# Nanobody variants against a TonB-dependent receptor plug domain-containing protein

A leucine on a β-strand marks this site on the target, a TonB-dependent receptor plug domain-containing protein from Prolixibacteraceae. The starting binder, a 124-residue nanobody, meets that leucine with both CDR2 and CDR3.

Target sequence: MAANKESKPENTSTNTTAPTQLSGEVIDKNTNETLVGVKVTIDGTDKVAYTDFDGKYRFDNLKPGKYKLTASYISYENSTVENILLTPKANEVDFSLKNSN

Starting nanobody: QVQLVESGGGLVQAGGSLRLSCAASGFTFSLKTMAWFRRAPGKEREFVAAIRLSNGAAFYTDSVKGRFTISRDHAKNTVSLQMNSLRPEDTAVYYCAASLRKFLTVTAEAYDYWGQGTRVTVSA

Backbone model:
């Protein structure tokens, strides 16, 4: 037991990584206009956010780590951003969506 | 246009330290993130560390955590990589990269500008 470093005790009362937030803006790639009602999903989870009237979305209470996000909107190509590294400080990811036409 | 110039590479014995610097010039106020990548002989380029220039938030690949520290100098548009407790497997050409994107990432294709690299050799 003492020689096995793999089994380091997990202390449930210790300070772990503080929850963080992720926000961003979604725009049309050609016009740079903000897009309202865009669905932003954190892949591999059930977490979903939609852009507001200013084209902005927000997730709260995320753990720091590596994430993959997908933005989807009717008549636009889906956009996926992989390997997003979230830190305890506030994080920002913007999307530029290409119209399918 | 942005240009990145690395410096500080060299030969060091295992257990030693080096400090790499990357100076950015040109239209640098638009840069949002900077990173270090490395390419060891016979291997693919790999992510080492990245920093958000606005607030200093940093992320490290697992193999360098606790040994390497990325830092920034707002006044000089310079990012540094302090490398302590160096090992022979840290031998590589180290590249500075910069991006207009606000998020940190391990994905090399997300970085818009690249330096020529500086060689670090860690002898046993």
């Amino acid at each position: 037991m003492a020689a096995n470093k793999e089994s380091k005790p997990e202390n449930t009362s210790t300070n772990t990584t503080a929850p963080t937030q992720l926000s961003g803006e979604v725009i049309d790639k050609n016009t740079n206009e903000t897009l309202v009602g865009v669905k932003v999903t954190i892949d591999g989870t059930d977490k979903v956010a939609y852009t507001d009237f200013d084209g902005k979305y927000r997730f709260d209470n995320l753990k720091p780590g590596k994430y993959k996000l997908t933005a989807s909107y009717i008549s636009y190509e889906n956009s996926t951003v992989e390997n997003i590294l979230l830190t305890p400080k506030a994080n920002e990811v913007d999307f530029s969506l290409k119209n399918s036409n | 246009q942005v240009q990145l110039v690395e410096s500080g590479g060299g030969l060091v014995q295992a257990g030693g330290s080096l400090r790499l610097s990357c100076a950015a010039s040109g239209f640098t106020f638009s840069l949002k993130t900077m990173a270090w990548f490395r390419r060891a002989p016979g291997k693919e380029r790999e992510f080492v560390a990245a920093i958000r220039l606005s607030n200093g938030a940093a992320f490290y690949t697992d193999s360098v955590k606790g040994r390497f520290t990325i830092s920034r100098d707002h006044a000089k548009n310079t990012v540094s990589l302090q490398m302590n407790s160096l090992r022979p497997e840290d031998t590589a050409v180290y590249y500075c990269a910069a991006s207009l994107r606000k998020f940190l990432t391990v994905t090399a294709e997300a970085y818009d500008y690249w330096g020529q690299g500086t060689r670090v050799t860690v002898s046993a």

All structures here are predicted, and every effect on binding is computed from those models rather than measured. Residues are numbered sequentially along each chain, not by an antibody scheme.

## 1. T105Y

T105Y, in CDR3, is predicted to be unfavorable for binding. The threonine hydrogen-bonds to the backbone of target N83, while the tyrosine variant cannot be placed reliably on the target. Losing that bond or adding bulk may be responsible.

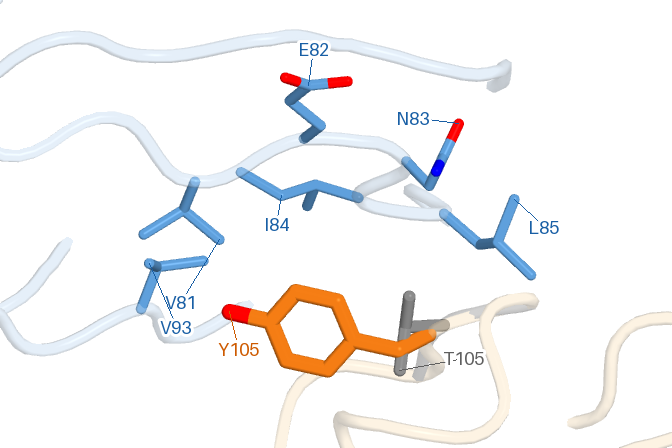
T105Y laid onto the earlier design's pose, with the old side chain in gray, the new one in orange, and target residues including N83, I84 and L85 in blue. Throughout, dashed lines are the polar contacts of just the one model drawn; the description keeps to bonds found in a majority of the models.

## 2. L104T

For the L104T variant, we'd expect weaker binding than for the starting design. In CDR3, L104 makes a backbone-to-backbone hydrogen bond with target L85 and packs against it. Threonine yields no trustworthy pose, so a need for the larger hydrophobic side chain is only an inference.

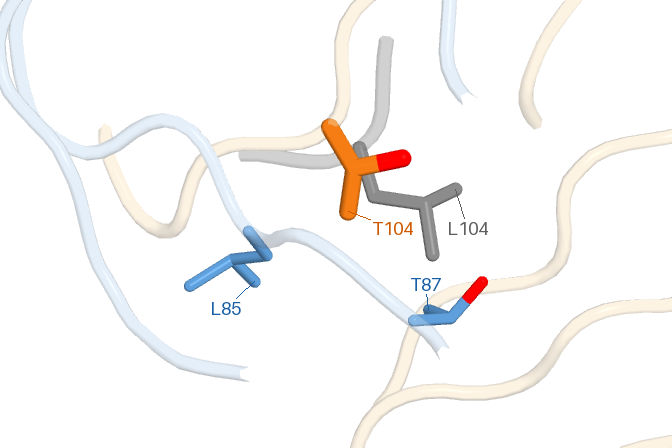
L104T laid onto the earlier pose, beside target L85 and T87.

## 3. V106T

Introducing V106T into CDR3 leaves predicted affinity about the same. Valine rests against target N83 and L85, and the similarly shaped threonine keeps the L85 contact. Its hydroxyl finds no evident partner, and the change is not kept.

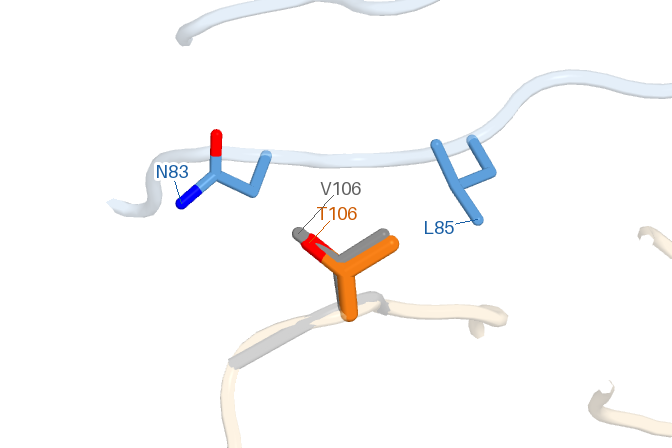
V106T with target N83 and L85.

## 4. F103Y

F103Y is computed to be favorable, giving the best design so far. Either ring at this CDR3 position lies against target V81, I84 and V93, a hydrophobic patch suited to an aromatic side chain. The unchanged contacts do not explain the gain.

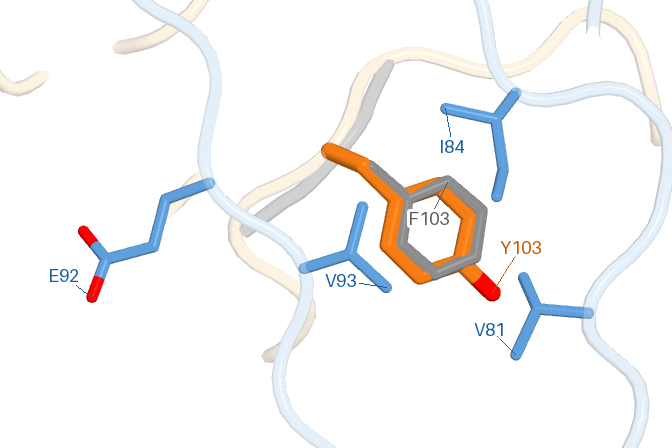
F103Y near target V81, I84, E92 and V93, with the old binder laid onto the new pose.

## 5. F59V

With F59V in CDR2, we'd expect binding on par with the best design so far. Valine touches target L85 as phenylalanine does, although binder L104 loses its packing there. The full ring appears dispensable, but F59 stays.

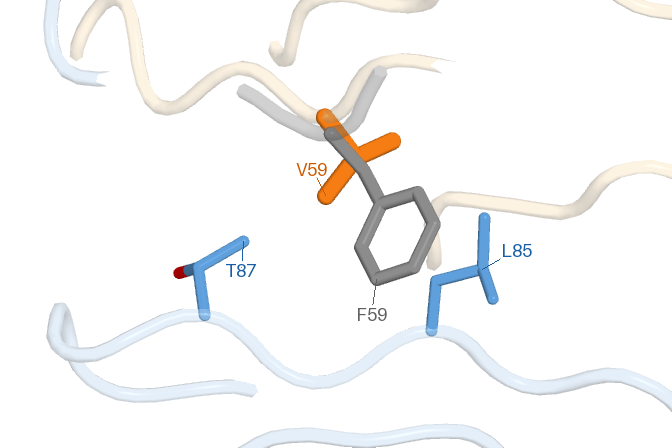
F59V with target L85 and T87.

## 6. V106D

Introducing V106D greatly raises predicted affinity, and the change is carried forward alongside F103Y. Aspartate gives up valine's packing on target N83, stays against L85 and forms a salt bridge with K66. The pose also shifts, bringing the binder's framework residue F47 onto target L85. Since neutral threonine makes no difference here, the negative charge is the likely cause.

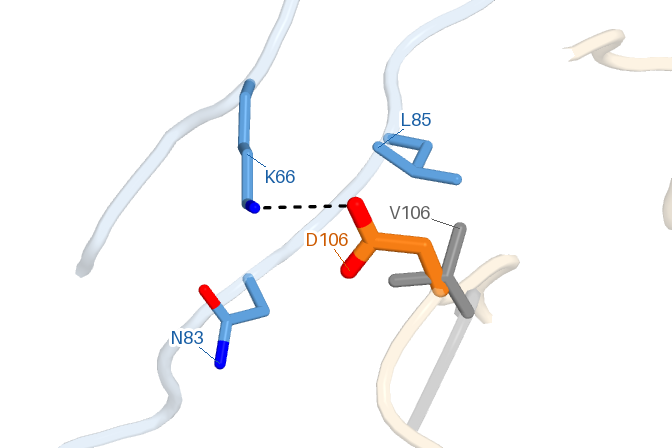
V106D with target K66, N83 and L85.

## 7. D106Y

D106Y is modelled as strongly unfavorable, so aspartate stays. The pose shifts, and tyrosine hydrogen-bonds to target K66 and N83 while packing against both and L85. These neutral contacts apparently cannot replace the salt bridge: touching more of the target need not make a better interface.

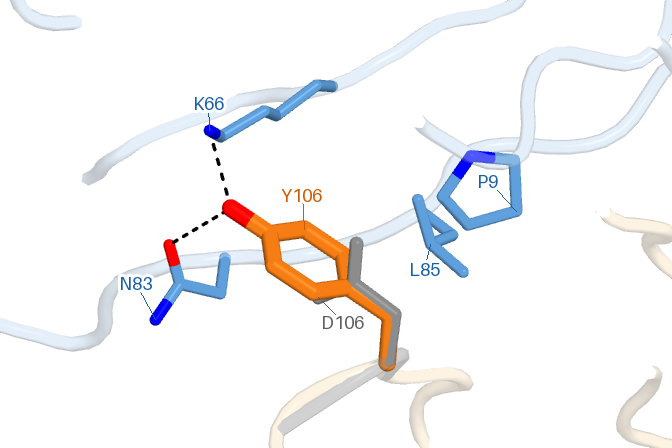
D106Y near target K66, N83 and L85, with the old binder laid onto the new pose.

## 8. T28V

For the T28V variant, expected binding roughly matches the best design so far. Neither residue at this CDR1 position keeps a steady contact with the target, which fits the indifference to swapping a hydroxyl for a methyl. T28 is retained.

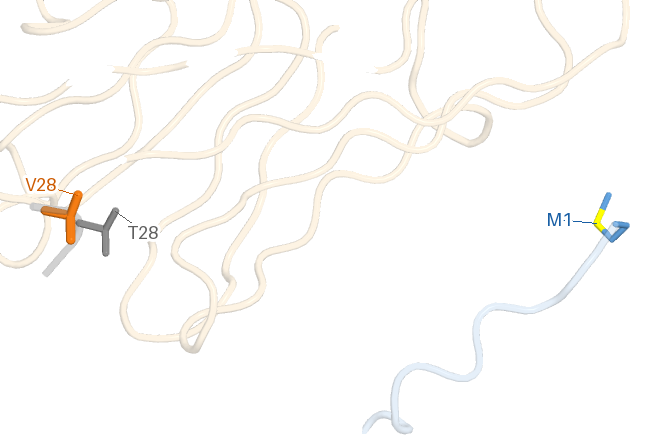
T28V with target M1.

## 9. S54H

Putting S54H into CDR2 keeps predicted affinity about where it is. Serine has no lasting target partner, and the larger histidine finds none either, so the change is set aside.

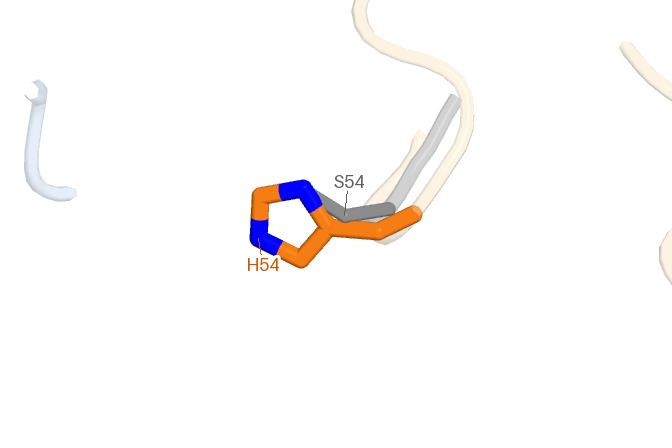
S54H, with the old binder laid onto the new pose and no target residue near enough to draw.

## 10. L53D

L53D has essentially no predicted effect and is not kept. Neither side chain at this CDR2 position engages the target consistently. Nearby, binder N55 gains a hydrogen bond to the backbone of target A90, without apparent benefit.

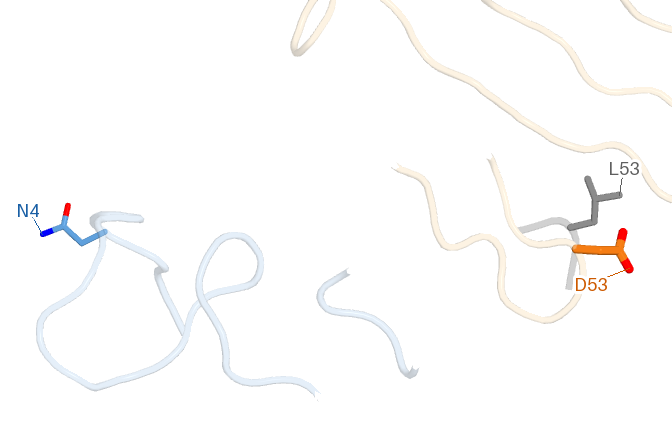
L53D with target N4.

## 11. A57G

For the A57G variant, we'd expect stronger binding, and it becomes the best design so far. In CDR2, alanine sits against target loop residues T87 and K89, which glycine only grazes. Meanwhile, binder R52 gains packing on target N91, and binder N55 settles against K89 and hydrogen-bonds to the A90 backbone. Removing the methyl, or freeing the backbone, may let these neighbors fit the loop better.

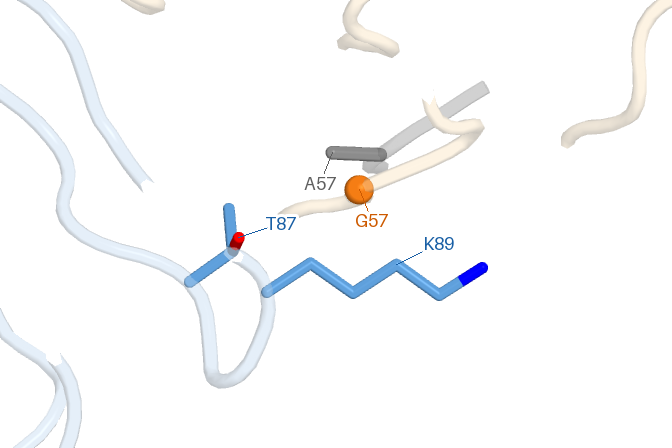
A57G with target T87 and K89.

## 12. T105F

Introducing T105F sharply lowers predicted affinity. Phenylalanine lies against target V81, N83 and I84 but cannot make threonine's hydrogen bond to the N83 backbone. Binder T107 also loses its bond to N83, and binder K102 its packing on target E92. Together with T105Y, this suggests that the position suits a small hydrogen-bonding residue better than a ring.

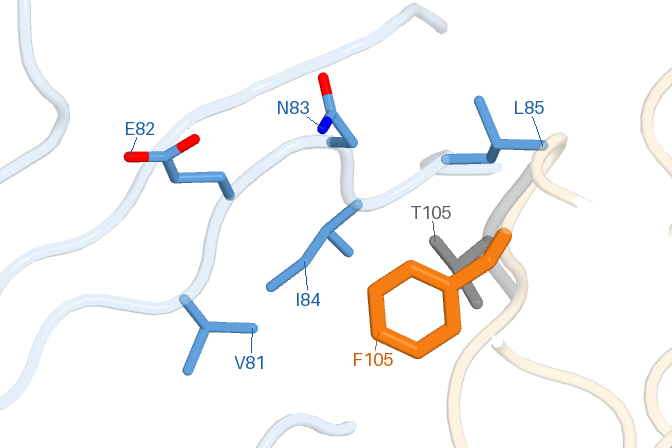
T105F with target residues V81 through L85.

## 13. R52V

R52V, in CDR2, is predicted to be roughly neutral. Arginine hydrogen-bonds to target N91 and the A90 backbone and packs against N91, whereas valine holds no steady contact. The contacts do not explain why this loss is tolerated. R52 stays.

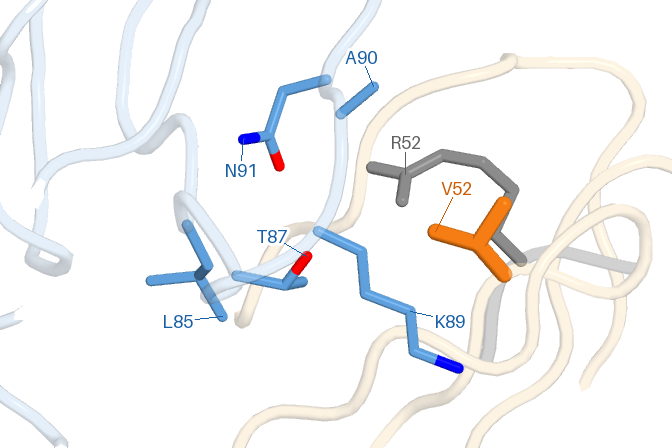
R52V with target residues including T87, A90 and N91.

## 14. G57D

With G57D, we'd expect weaker binding than for the best design so far. Where glycine makes only glancing contact, aspartate packs against target T87 and K89 and hydrogen-bonds to T87 and the K89 backbone. Binder R52 and F59 also gain contacts with T87. However, binder R52 and N55 lose their bonds to the target's A90 backbone, and R52 its packing on N91. As with alanine, a side chain here seems to hinder its neighbors, and glycine remains.

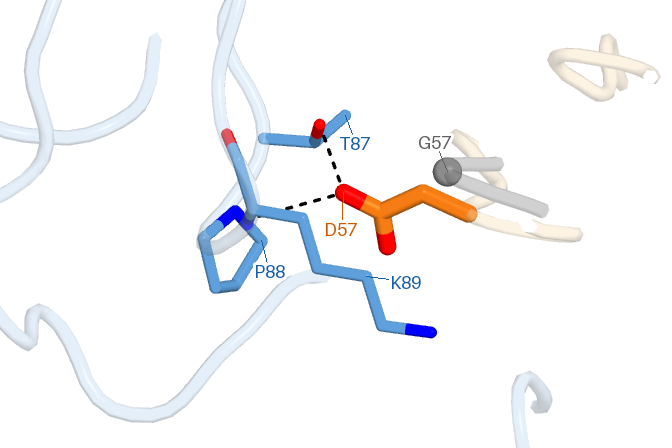
G57D with target T87, P88 and K89.

## 15. T107F

Introducing T107F into CDR3 roughly preserves predicted affinity. A hydrogen bond to target N83 gives way to packing on the same residue, possibly an even trade. The change is not carried forward.

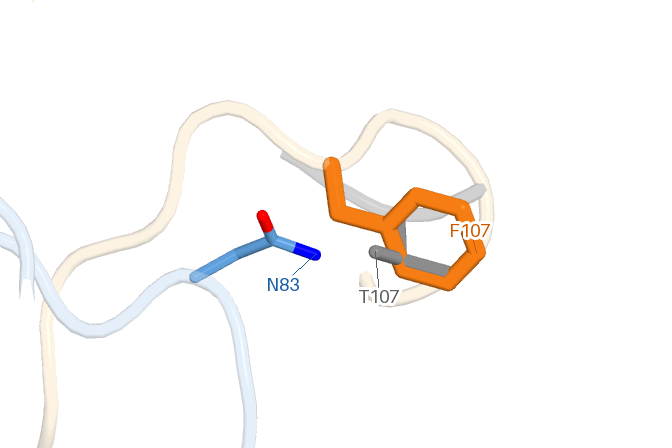
T107F with target N83.

## 16. R52Y

R52Y is computed to be unfavorable. Tyrosine keeps arginine's hydrogen bonding and packing with target N91 and adds packing on T87, but lacks the bond to the A90 backbone. Binder L104 also loses contact with target T87. Since valine forfeits the A90 bond without penalty, crowding by the ring near T87 is the more plausible cause.

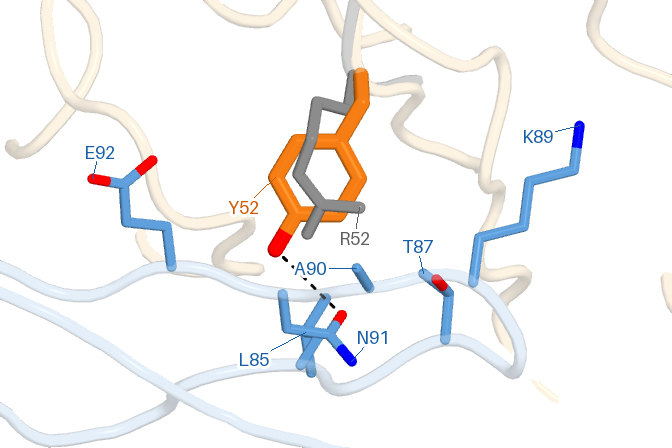
R52Y with target residues including T87, A90 and N91.

## The best design and what the target favors

The best design overall carries A57G, F103Y and V106D. It is predicted to bind far better than the starting nanobody, and its interface is modelled with confidence.

Final nanobody: QVQLVESGGGLVQAGGSLRLSCAASGFTFSLKTMAWFRRAPGKEREFVAAIRLSNGGAFYTDSVKGRFTISRDHAKNTVSLQMNSLRPEDTAVYYCAASLRKYLTDTAEAYDYWGQGTRVTVSA

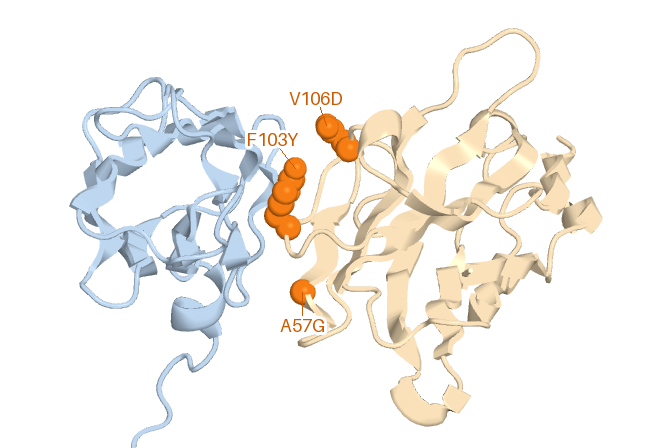
The whole final complex, with the target in pale blue, the binder in pale orange and the side chains that differ from the start as orange spheres.

The predictions favor an interface carried by CDR3 along target residues V81 to L85. Binder position 103 suits an aromatic ring, tyrosine over phenylalanine, against target V81, I84 and V93. Leucine at 104 pairs with the backbone of target L85, whose other partners include binder F47 and F59. Threonine at 105 bonds to the target's N83 backbone, and a negative charge at 106, facing target K66, gives the largest predicted gain. Binder K102 forms salt bridges with target E92 and D94, though no variant tests their importance.

In CDR2, the predictions favor glycine at 57, apparently leaving binder R52 and N55 room to engage target K89 to N91. Binder positions 28, 53, 54, 59 and 107 each tolerate the change tried, and 52 accepts valine. The choices to avoid are aromatic rings at 105, tyrosine at 52 or 106, threonine at 104 and aspartate at 57, even where they add contacts of their own.